Student: The target is an HPt domain-containing protein, with this sequence: MTVYRIQIDQELADLIPGFMENRNSDIIQLTAALQQEDYAKIMVVGHTLKGIGGGYGFPVITDLGAAIEQAAKDQDIDKAYELVAELKAYLQSVEIVYE

The starting antibody Fv is: VH: QVQLVQSGAEVKKPGASVKVSCKGSGYTFKYFYIHWVRQAPGQRLEWIGEIFPLFGSTKYNQKFKGRVTLTVDISASTAYMELSSLRSEDTAVYYCAREDGLSSLVRSLDIWGQGTLVTVSS VL: DVVMTQSPLSLPVTPGEPASISCRSSQSLLNELGLNFLNWYLQKPGQSPQLLIYGASNRASGVPDRFSGSGSGTDFTLKISRVEAEDVGVYYCMQLLHEPLTFGQGTKVEIK

This is the structural model for those sequences.
């Protein structure tokens, strides 16, 4: 399993547990939307991930959010499943280092 | 109804290979990981590996390195496990199981096949 | 490999009485998201395993509420509030965080 280390500003340390818990909620929403082929919902959650990733300094979340949003715009359900699986794998293996 | 149905029992000699099939029905096969787990008589369950059908991507327990191959045929909704260079210690019931990884980040094997007995005897 | 240790390995019970099974992991099963990657399975005689509990404490669909799971990190417990005859079999804990995925030895629950 690949471990993804990311450096986060120590001033954000108190916010990180809540930030990460919200990502579990995002996965649940994305999974439900995938099963329903609800591209509008996939697009919205992807867009939100793109914005939040940048705000907390998680470039992988930003990139996956943007890609998920684009897959939804393209109505490419297989690509959307791939990207959500990739997001799950990232979140399951990320290691946070504060600086 | 979601189910996994496996191929029938096999009797093999040491050094041979076996290929066990696992057909999924009642769900969209390509979007769910399939795991393979075995249980030798009187022993605990032992994880062999996993495959994600959409991409064919695999992970293997290193204990089996070089001897196990996991494949899928998406059009047939069927996963396969091939184990080569069989030994008497490989006598076990082999299970396939579906991972319900699309409903939360916590992994679970929610649907199991009925098991396939593989007997390796000289 | 992560070692999963169950206790007891044999658990004779009287119907209607509570039962408790312990599972200890040699490494923490808690990830960065605060989730525990610990499942419980029941293998009834002659059957394949069936999922009871996922994420340490969540009952799988169709599992009676007499089954409950608790614990975090390295120490986990499965409880059956009132054992019924249909509950006999071997109970396994399984960790799904560290490769390779590993199971406990099993706890055989039987009617005495």
């Amino acid at each position: 399993m690949t471990v993804y280390r990311i450096q986060i500003d120590q001033e954000l340390a108190d916010l990180i547990p809540g930030f990460m818990e919200n990502r579990n909620s995002d996965i649940i929403q994305l999974t439900a939307a995938l099963q329903q082929e609800d591209y509008a919902k996939i697009m919205v959650v992807g867009h939100t991930l793109k914005g939040i990733g940048g705000g907390y300094g998680f470039p992988v979340i930003t990139d996956l959010g943007a890609a998920i949003e684009q897959a939804a715009k393209d109505q490419d359900i297989d690509k959307a499943y791939e990207l959500v699986a990739e997001l799950k794998a990232y979140l399951q293996s990320v290691e946070i280092v504060y600086e | 109804q979601v189910q996994l149905v496996q191929s029938g029992a096999e009797v093999k000699k040491p050094g041979a290979s076996v290929k066990v099939s696992c057909k999924g029905s009642g769900y969209t096969f390509k979007y769910f990981y399939i795991h393979w787990v075995r249980q030798a008589p009187g022993q605990r369950l032992e994880w062999i590996g996993e495959i994600f059908p959409l991409f064919g991507s695999t992970k293997y327990n290193q204990k089996f390195k070089g001897r196990v191959t996991l494949t899928v045929d998406i059009s047939a909704s069927t996963a396969y496990m091939e184990l080569s260079s069989l030994r008497s210690e490989d006598t076990a019931v082999y299970y396939c199981a579906r991972e319900d990884g699309l409903s939360s980040l916590v992994r679970s094997l929610d649907i199991w096949g009925q098991g396939t007995l593989v007997t390796v005897s000289s | 490999d992560v070692v999963m240790t169950q206790s007891p390995l044999s658990l004779p019970v009287t119907p209607g009485e509570p039962a408790s099974i312990s599972c200890r992991s040699s490494q923490s099963l808690l990830n960065e998201l605060g989730l525990n990657f610990l499942n419980w399975y029941l293998q009834k005689p002659g059957q394949s395993p069936q999922l009871l509990i996922y994420g340490a404490s969540n009952r799988a669909s169709g599992v009676p509420d007499r089954f409950s799971g608790s614990g975090s990190g390295t120490d986990f417990t499965l409880k059956i509030s009132r054992v019924e005859a249909e509950d006999v079999g071997v109970y396994y804990c399984m960790q799904l965080l560290h490769e390779p995925l590993t199971f406990g030895q099993g706890t055989k629950v039987e009617i005495k």

Tutor: All the structures and binding effects we discuss are computed predictions, not laboratory measurements.

Student: Numbering each chain sequentially, what happens to binding in the first trial, heavy-chain Arg107Asn?

Tutor: It is predicted to go up. In CDR-H3, arginine only grazes target Gln92, whereas the shorter, neutral asparagine hydrogen-bonds to target Lys88. Removing a positive charge near that lysine may help. Elsewhere, light-chain Asn31 and Leu33 gain hydrogen bonds to the target. The substitution is carried forward.

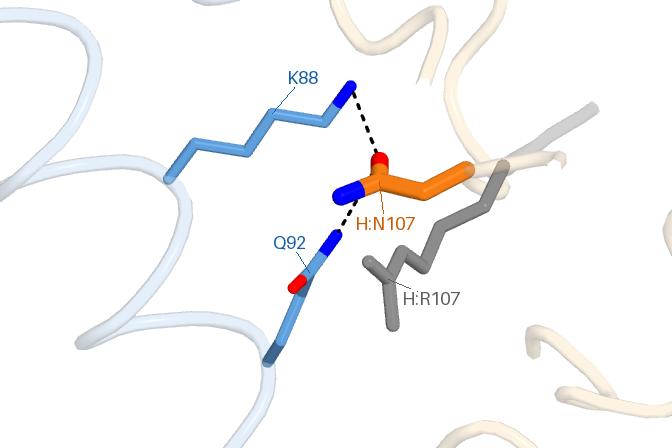
Heavy-chain Arg107Asn, with the old side chain gray, the new one orange, and target Lys88 and Gln92 blue. Only one of the repeated predictions is pictured each time, with dashes for its possible hydrogen bonds; only those that persist from model to model count as bonds in the text.

Student: Does light-chain Asn31Asp strengthen the hold on the target?

Tutor: No, predicted binding is far weaker than for the best design so far. This CDR-L1 asparagine hydrogen-bonds to the backbone of target Gln92. Aspartate's side chain cannot donate such a bond, a plausible cause, although the variant cannot be placed reliably on the target.

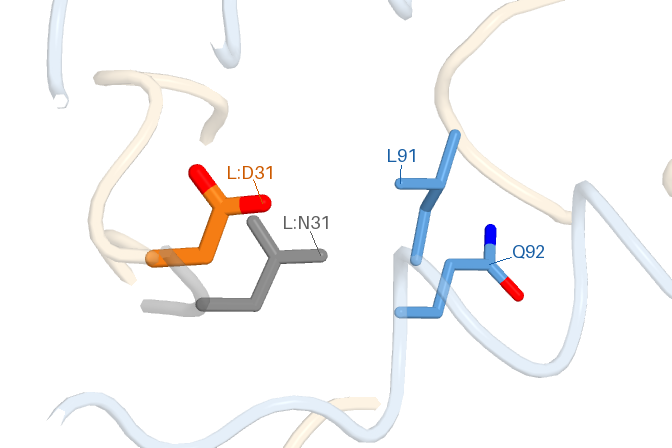
Light-chain Asn31Asp beside target Leu91 and Gln92.

Student: What is the net effect of heavy-chain Leu105Val?

Tutor: A large loss in predicted binding. This CDR-H3 leucine rests against target Asn24, Ile27 and Ile28 on a helix. Valine is shorter and branches closer to the backbone, so it may fit poorly, but its modelled complex is too uncertain to tell.

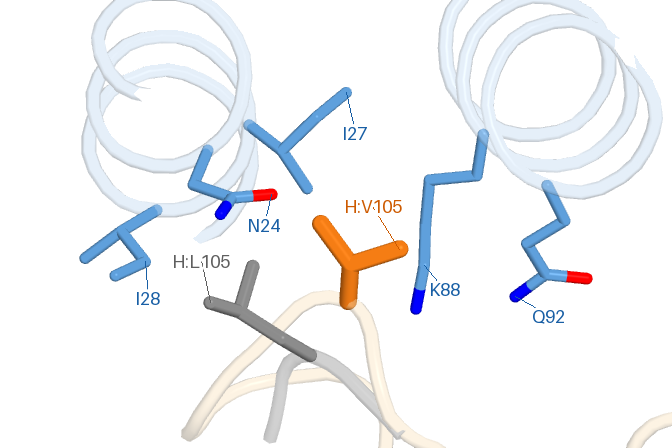
Heavy-chain Leu105Val with target Asn24, Ile27, Ile28, Lys88 and Gln92.

Student: Does heavy-chain Tyr31Gly retain less affinity than the best design so far?

Tutor: Yes, far less is predicted. The CDR-H1 tyrosine hydrogen-bonds to target Asp78 and lies against target Tyr81. No dependable binding arrangement emerges with glycine, probably because it has no side chain to supply those contacts.

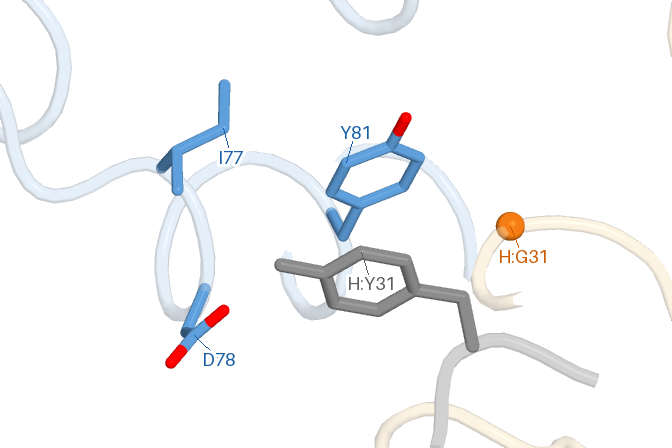
Heavy-chain Tyr31Gly near target Ile77, Asp78 and Tyr81.

Student: Tighter or looser binding after heavy-chain Phe55Lys?

Tutor: Much tighter, in the prediction. Both residues sit against target Glu82 from CDR-H2, but lysine's positive charge probably suits this acidic patch better, even though no salt bridge appears. Heavy-chain Phe52 also gains contact with target Ala85. This substitution joins Arg107Asn in the best design so far.

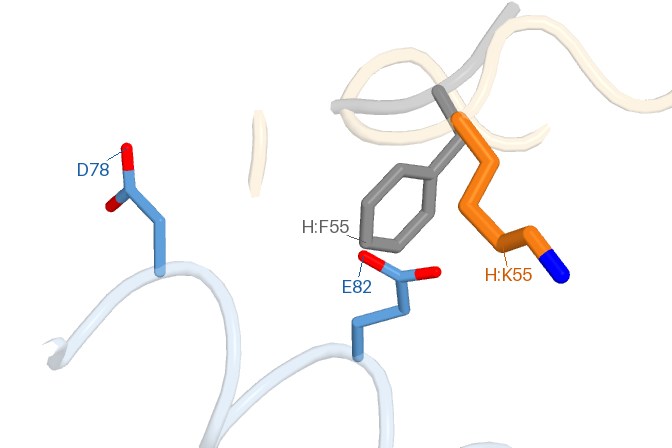
Heavy-chain Phe55Lys beside target Asp78 and Glu82.

Student: Does heavy-chain Gly101Ile leave binding unchanged?

Tutor: No, computed binding drops sharply. This CDR-H3 position keeps its backbone hydrogen bond to target Lys88, but heavy-chain Leu105 and Asn107 lose their bonds to that lysine. The added bulk may distort the loop.

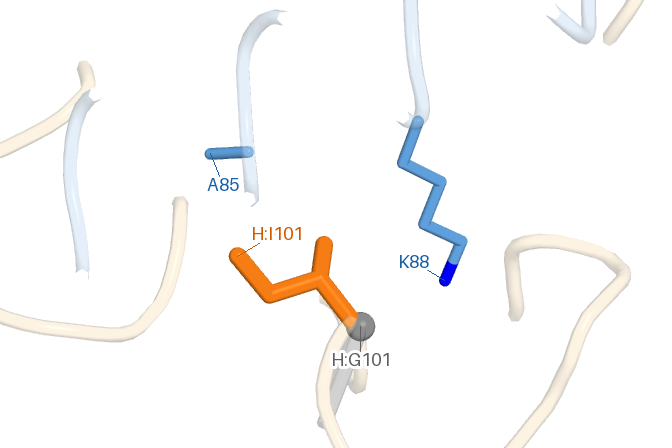
Heavy-chain Gly101Ile with target Ala85 and Lys88.

Student: What happens to binding with heavy-chain Tyr31Arg?

Tutor: It is expected to stay put. Arginine gives up tyrosine's contacts with target Asp78, but still lies against target Tyr81 and now hydrogen-bonds to it. Heavy-chain Lys55 also gains a salt bridge to target Glu86. Gains and losses seem to cancel, and tyrosine stays.

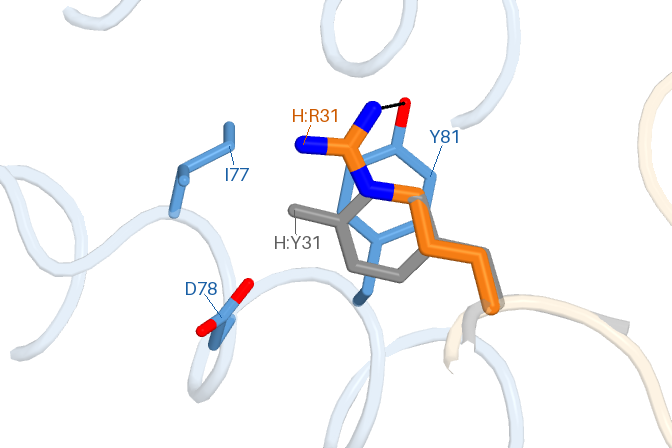
Heavy-chain Tyr31Arg near target Ile77, Asp78 and Tyr81.

Student: Does light-chain Asn31His strengthen the antibody's grip?

Tutor: No, modelled binding gets much weaker. Histidine keeps the bond to the backbone of target Gln92 and adds packing there. However, CDR-H3 contacts shift: heavy-chain Leu105 gains some, while heavy-chain Gly101 and Leu102 lose backbone hydrogen bonds to target Lys88 and Thr31, respectively. The ring may unsettle the wider interface.

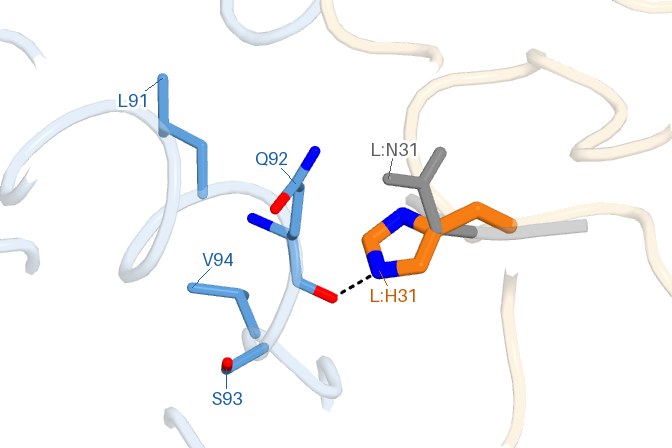
Light-chain Asn31His beside target Leu91, Gln92, Ser93 and Val94.

Student: What is the net effect of putting heavy-chain Leu105Asn into the best design so far?

Tutor: Essentially none is predicted. Asparagine preserves the packing against target Ile27 and Ile28, and hydrogen-bonds to target Asn24 where leucine simply touches it. Unlike valine, it branches at the same point as leucine, so shape may matter more here than hydrophobicity. Leucine is retained.

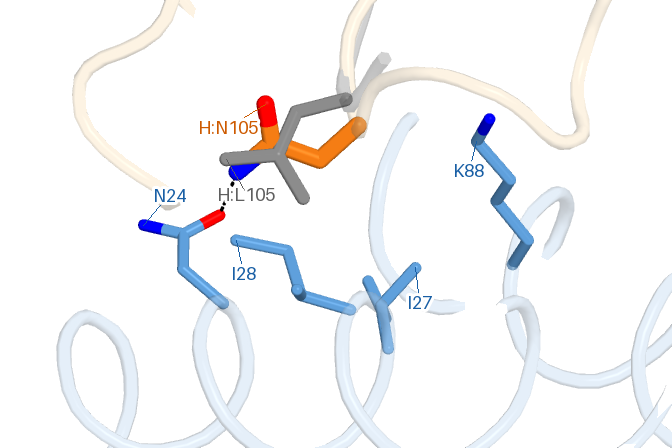
Heavy-chain Leu105Asn with target Asn24, Ile27, Ile28 and Lys88.

Student: Does the heavy-chain Ser104Gly variant retain less affinity?

Tutor: Yes, its predicted affinity is lower. Either residue bonds to target Lys88 through its backbone, but with glycine, heavy-chain Gly101 loses its bond to that lysine and heavy-chain Leu102 loses contact with target Tyr81. New contacts nearby apparently fail to compensate, perhaps because glycine makes CDR-H3 too flexible.

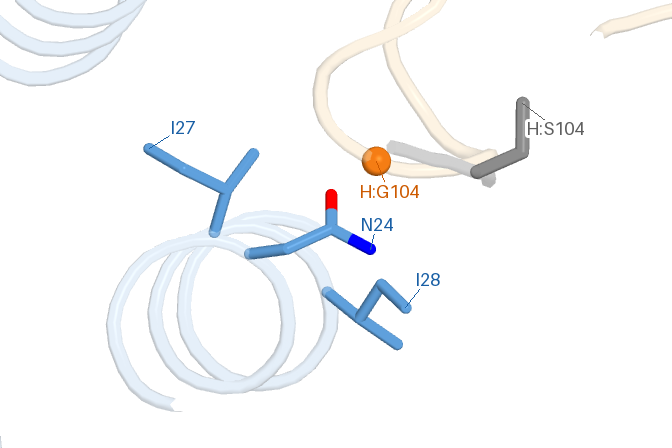
Heavy-chain Ser104Gly near target Asn24, Ile27 and Ile28, with the old binder laid onto the new pose.

Student: Tighter or looser after light-chain Glu32Asp?

Tutor: Far looser, by prediction. From CDR-L1, glutamate lies along the target strand at Val94, Glu95 and Ile96, hydrogen-bonding to the Ile96 backbone. Aspartate keeps the charge and that bond but loses the packing, which suggests that length matters.

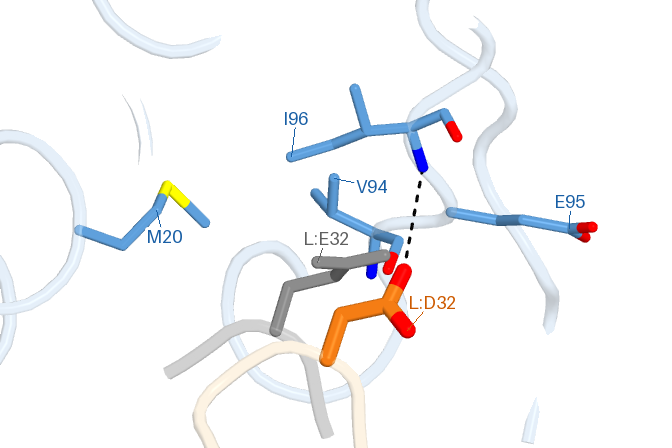
Light-chain Glu32Asp with target Met20, Val94, Glu95 and Ile96.

Student: Does heavy-chain Tyr31Trp leave binding unchanged?

Tutor: No, predicted binding goes down. Tryptophan still hydrogen-bonds to target Asp78 and touches target Tyr81, while trading packing against Asp78 for target Ile77. These similar contacts do not readily explain the decline.

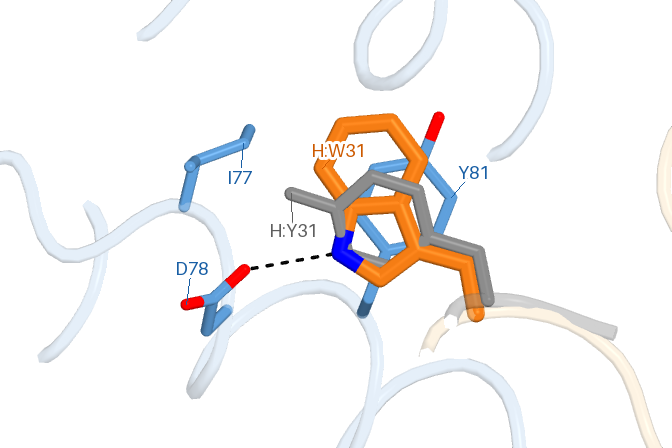
Heavy-chain Tyr31Trp near target Ile77, Asp78 and Tyr81.

Student: What happens to binding in the light-chain His98Trp trial?

Tutor: It is predicted to stay about the same. In CDR-L3, histidine touches target Met1, and tryptophan touches target Val3 instead. The larger ring seems merely to exchange one peripheral contact for another, and histidine stays.

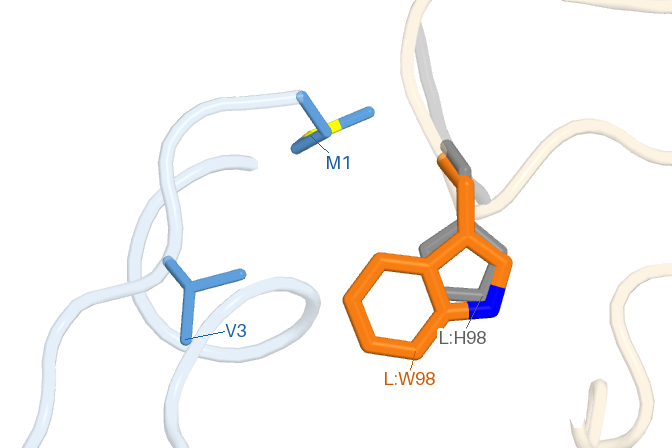
Light-chain His98Trp beside target Met1 and Val3.

Student: Does heavy-chain Gly101Ala strengthen the hold on the target?

Tutor: No, computed binding is far weaker. Alanine keeps the backbone bond to target Lys88, but heavy-chain Leu102 and Leu105 lose theirs to target Thr31 and Lys88, respectively. Even a methyl group seems enough to disturb the loop.

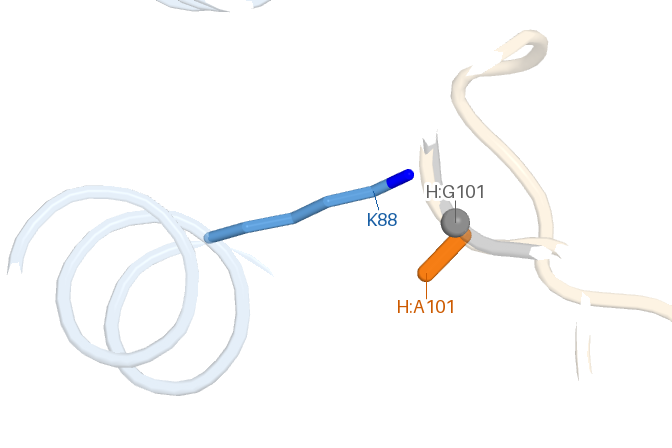
Heavy-chain Gly101Ala with target Lys88.

Student: What is the net effect of heavy-chain Gly101Glu?

Tutor: A large predicted loss in binding. Glutamate forms no salt bridge with target Lys88, loses glycine's backbone bond to it, and only brushes target Thr31 and Gln35. Since small, bulky and charged replacements all fare badly, the loop probably depends on glycine's size or backbone freedom.

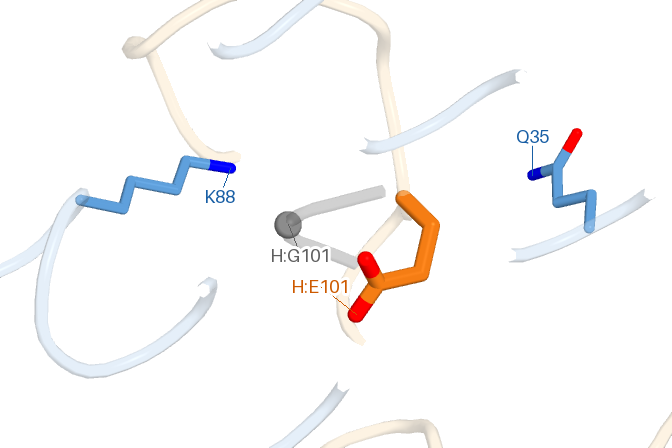
Heavy-chain Gly101Glu near target Gln35 and Lys88.

Student: Does heavy-chain Leu102Trp retain less affinity than the best design so far?

Tutor: No, it is predicted to have more. This CDR-H3 leucine contacts target Thr31 and Tyr81. Tryptophan loses the backbone hydrogen bond to Thr31, but touches both residues and also reaches target Leu34, Val84 and Ala85. Its broad ring probably covers this largely hydrophobic helical surface more fully. The substitution is kept.

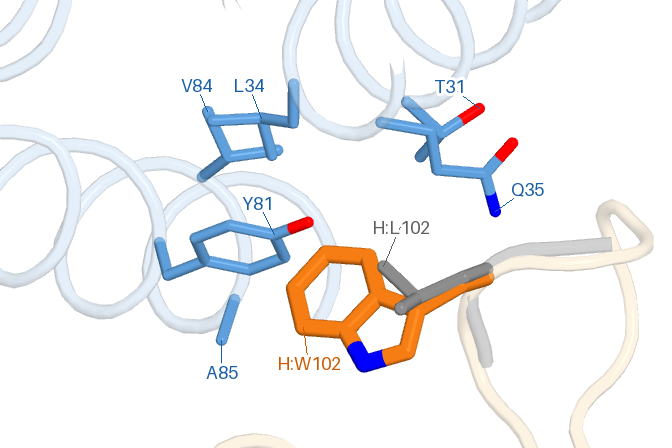
Heavy-chain Leu102Trp among target Thr31, Leu34, Gln35, Tyr81, Val84 and Ala85.

Student: Which design ranks highest overall?

Tutor: The one combining heavy-chain Phe55Lys, Leu102Trp and Arg107Asn, which is predicted to bind far better than the start, with a confidently modelled interface. Its sequence is: VH: QVQLVQSGAEVKKPGASVKVSCKGSGYTFKYFYIHWVRQAPGQRLEWIGEIFPLKGSTKYNQKFKGRVTLTVDISASTAYMELSSLRSEDTAVYYCAREDGWSSLVNSLDIWGQGTLVTVSS VL: DVVMTQSPLSLPVTPGEPASISCRSSQSLLNELGLNFLNWYLQKPGQSPQLLIYGASNRASGVPDRFSGSGSGTDFTLKISRVEAEDVGVYYCMQLLHEPLTFGQGTKVEIK

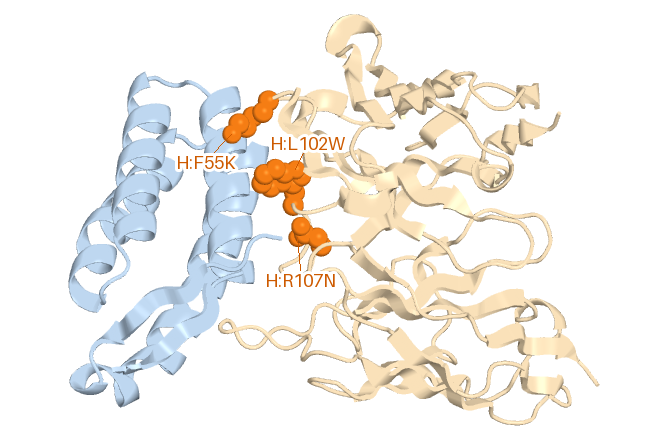
The whole final complex, with the target pale blue, the binder pale orange, and side chains that differ from the start as orange spheres.

Student: What does this target want from a binder?

Tutor: The predictions favor a CDR-H3 that surrounds target Lys88 with hydrogen bonds, from heavy-chain Asn107 and the backbones of heavy-chain Gly101, Ser104 and Leu105. Against the target helices, they favor a broad aromatic ring at heavy-chain 102 and leucine or asparagine at heavy-chain 105.

Near target Asp78, Tyr81 and Glu82, they prefer lysine at heavy-chain 55 and tyrosine or arginine at heavy-chain 31. In the light chain, they favor Asn31's small amide for bonding to the target backbone, and Glu32's reach along the target strand.

They argue against adding a side chain at heavy-chain 101, or using glycine at heavy-chain 31 or 104, tryptophan at heavy-chain 31, or valine at heavy-chain 105. In the light chain, they disfavor histidine at 31 and aspartate at 31 or 32, however conservative those aspartates look.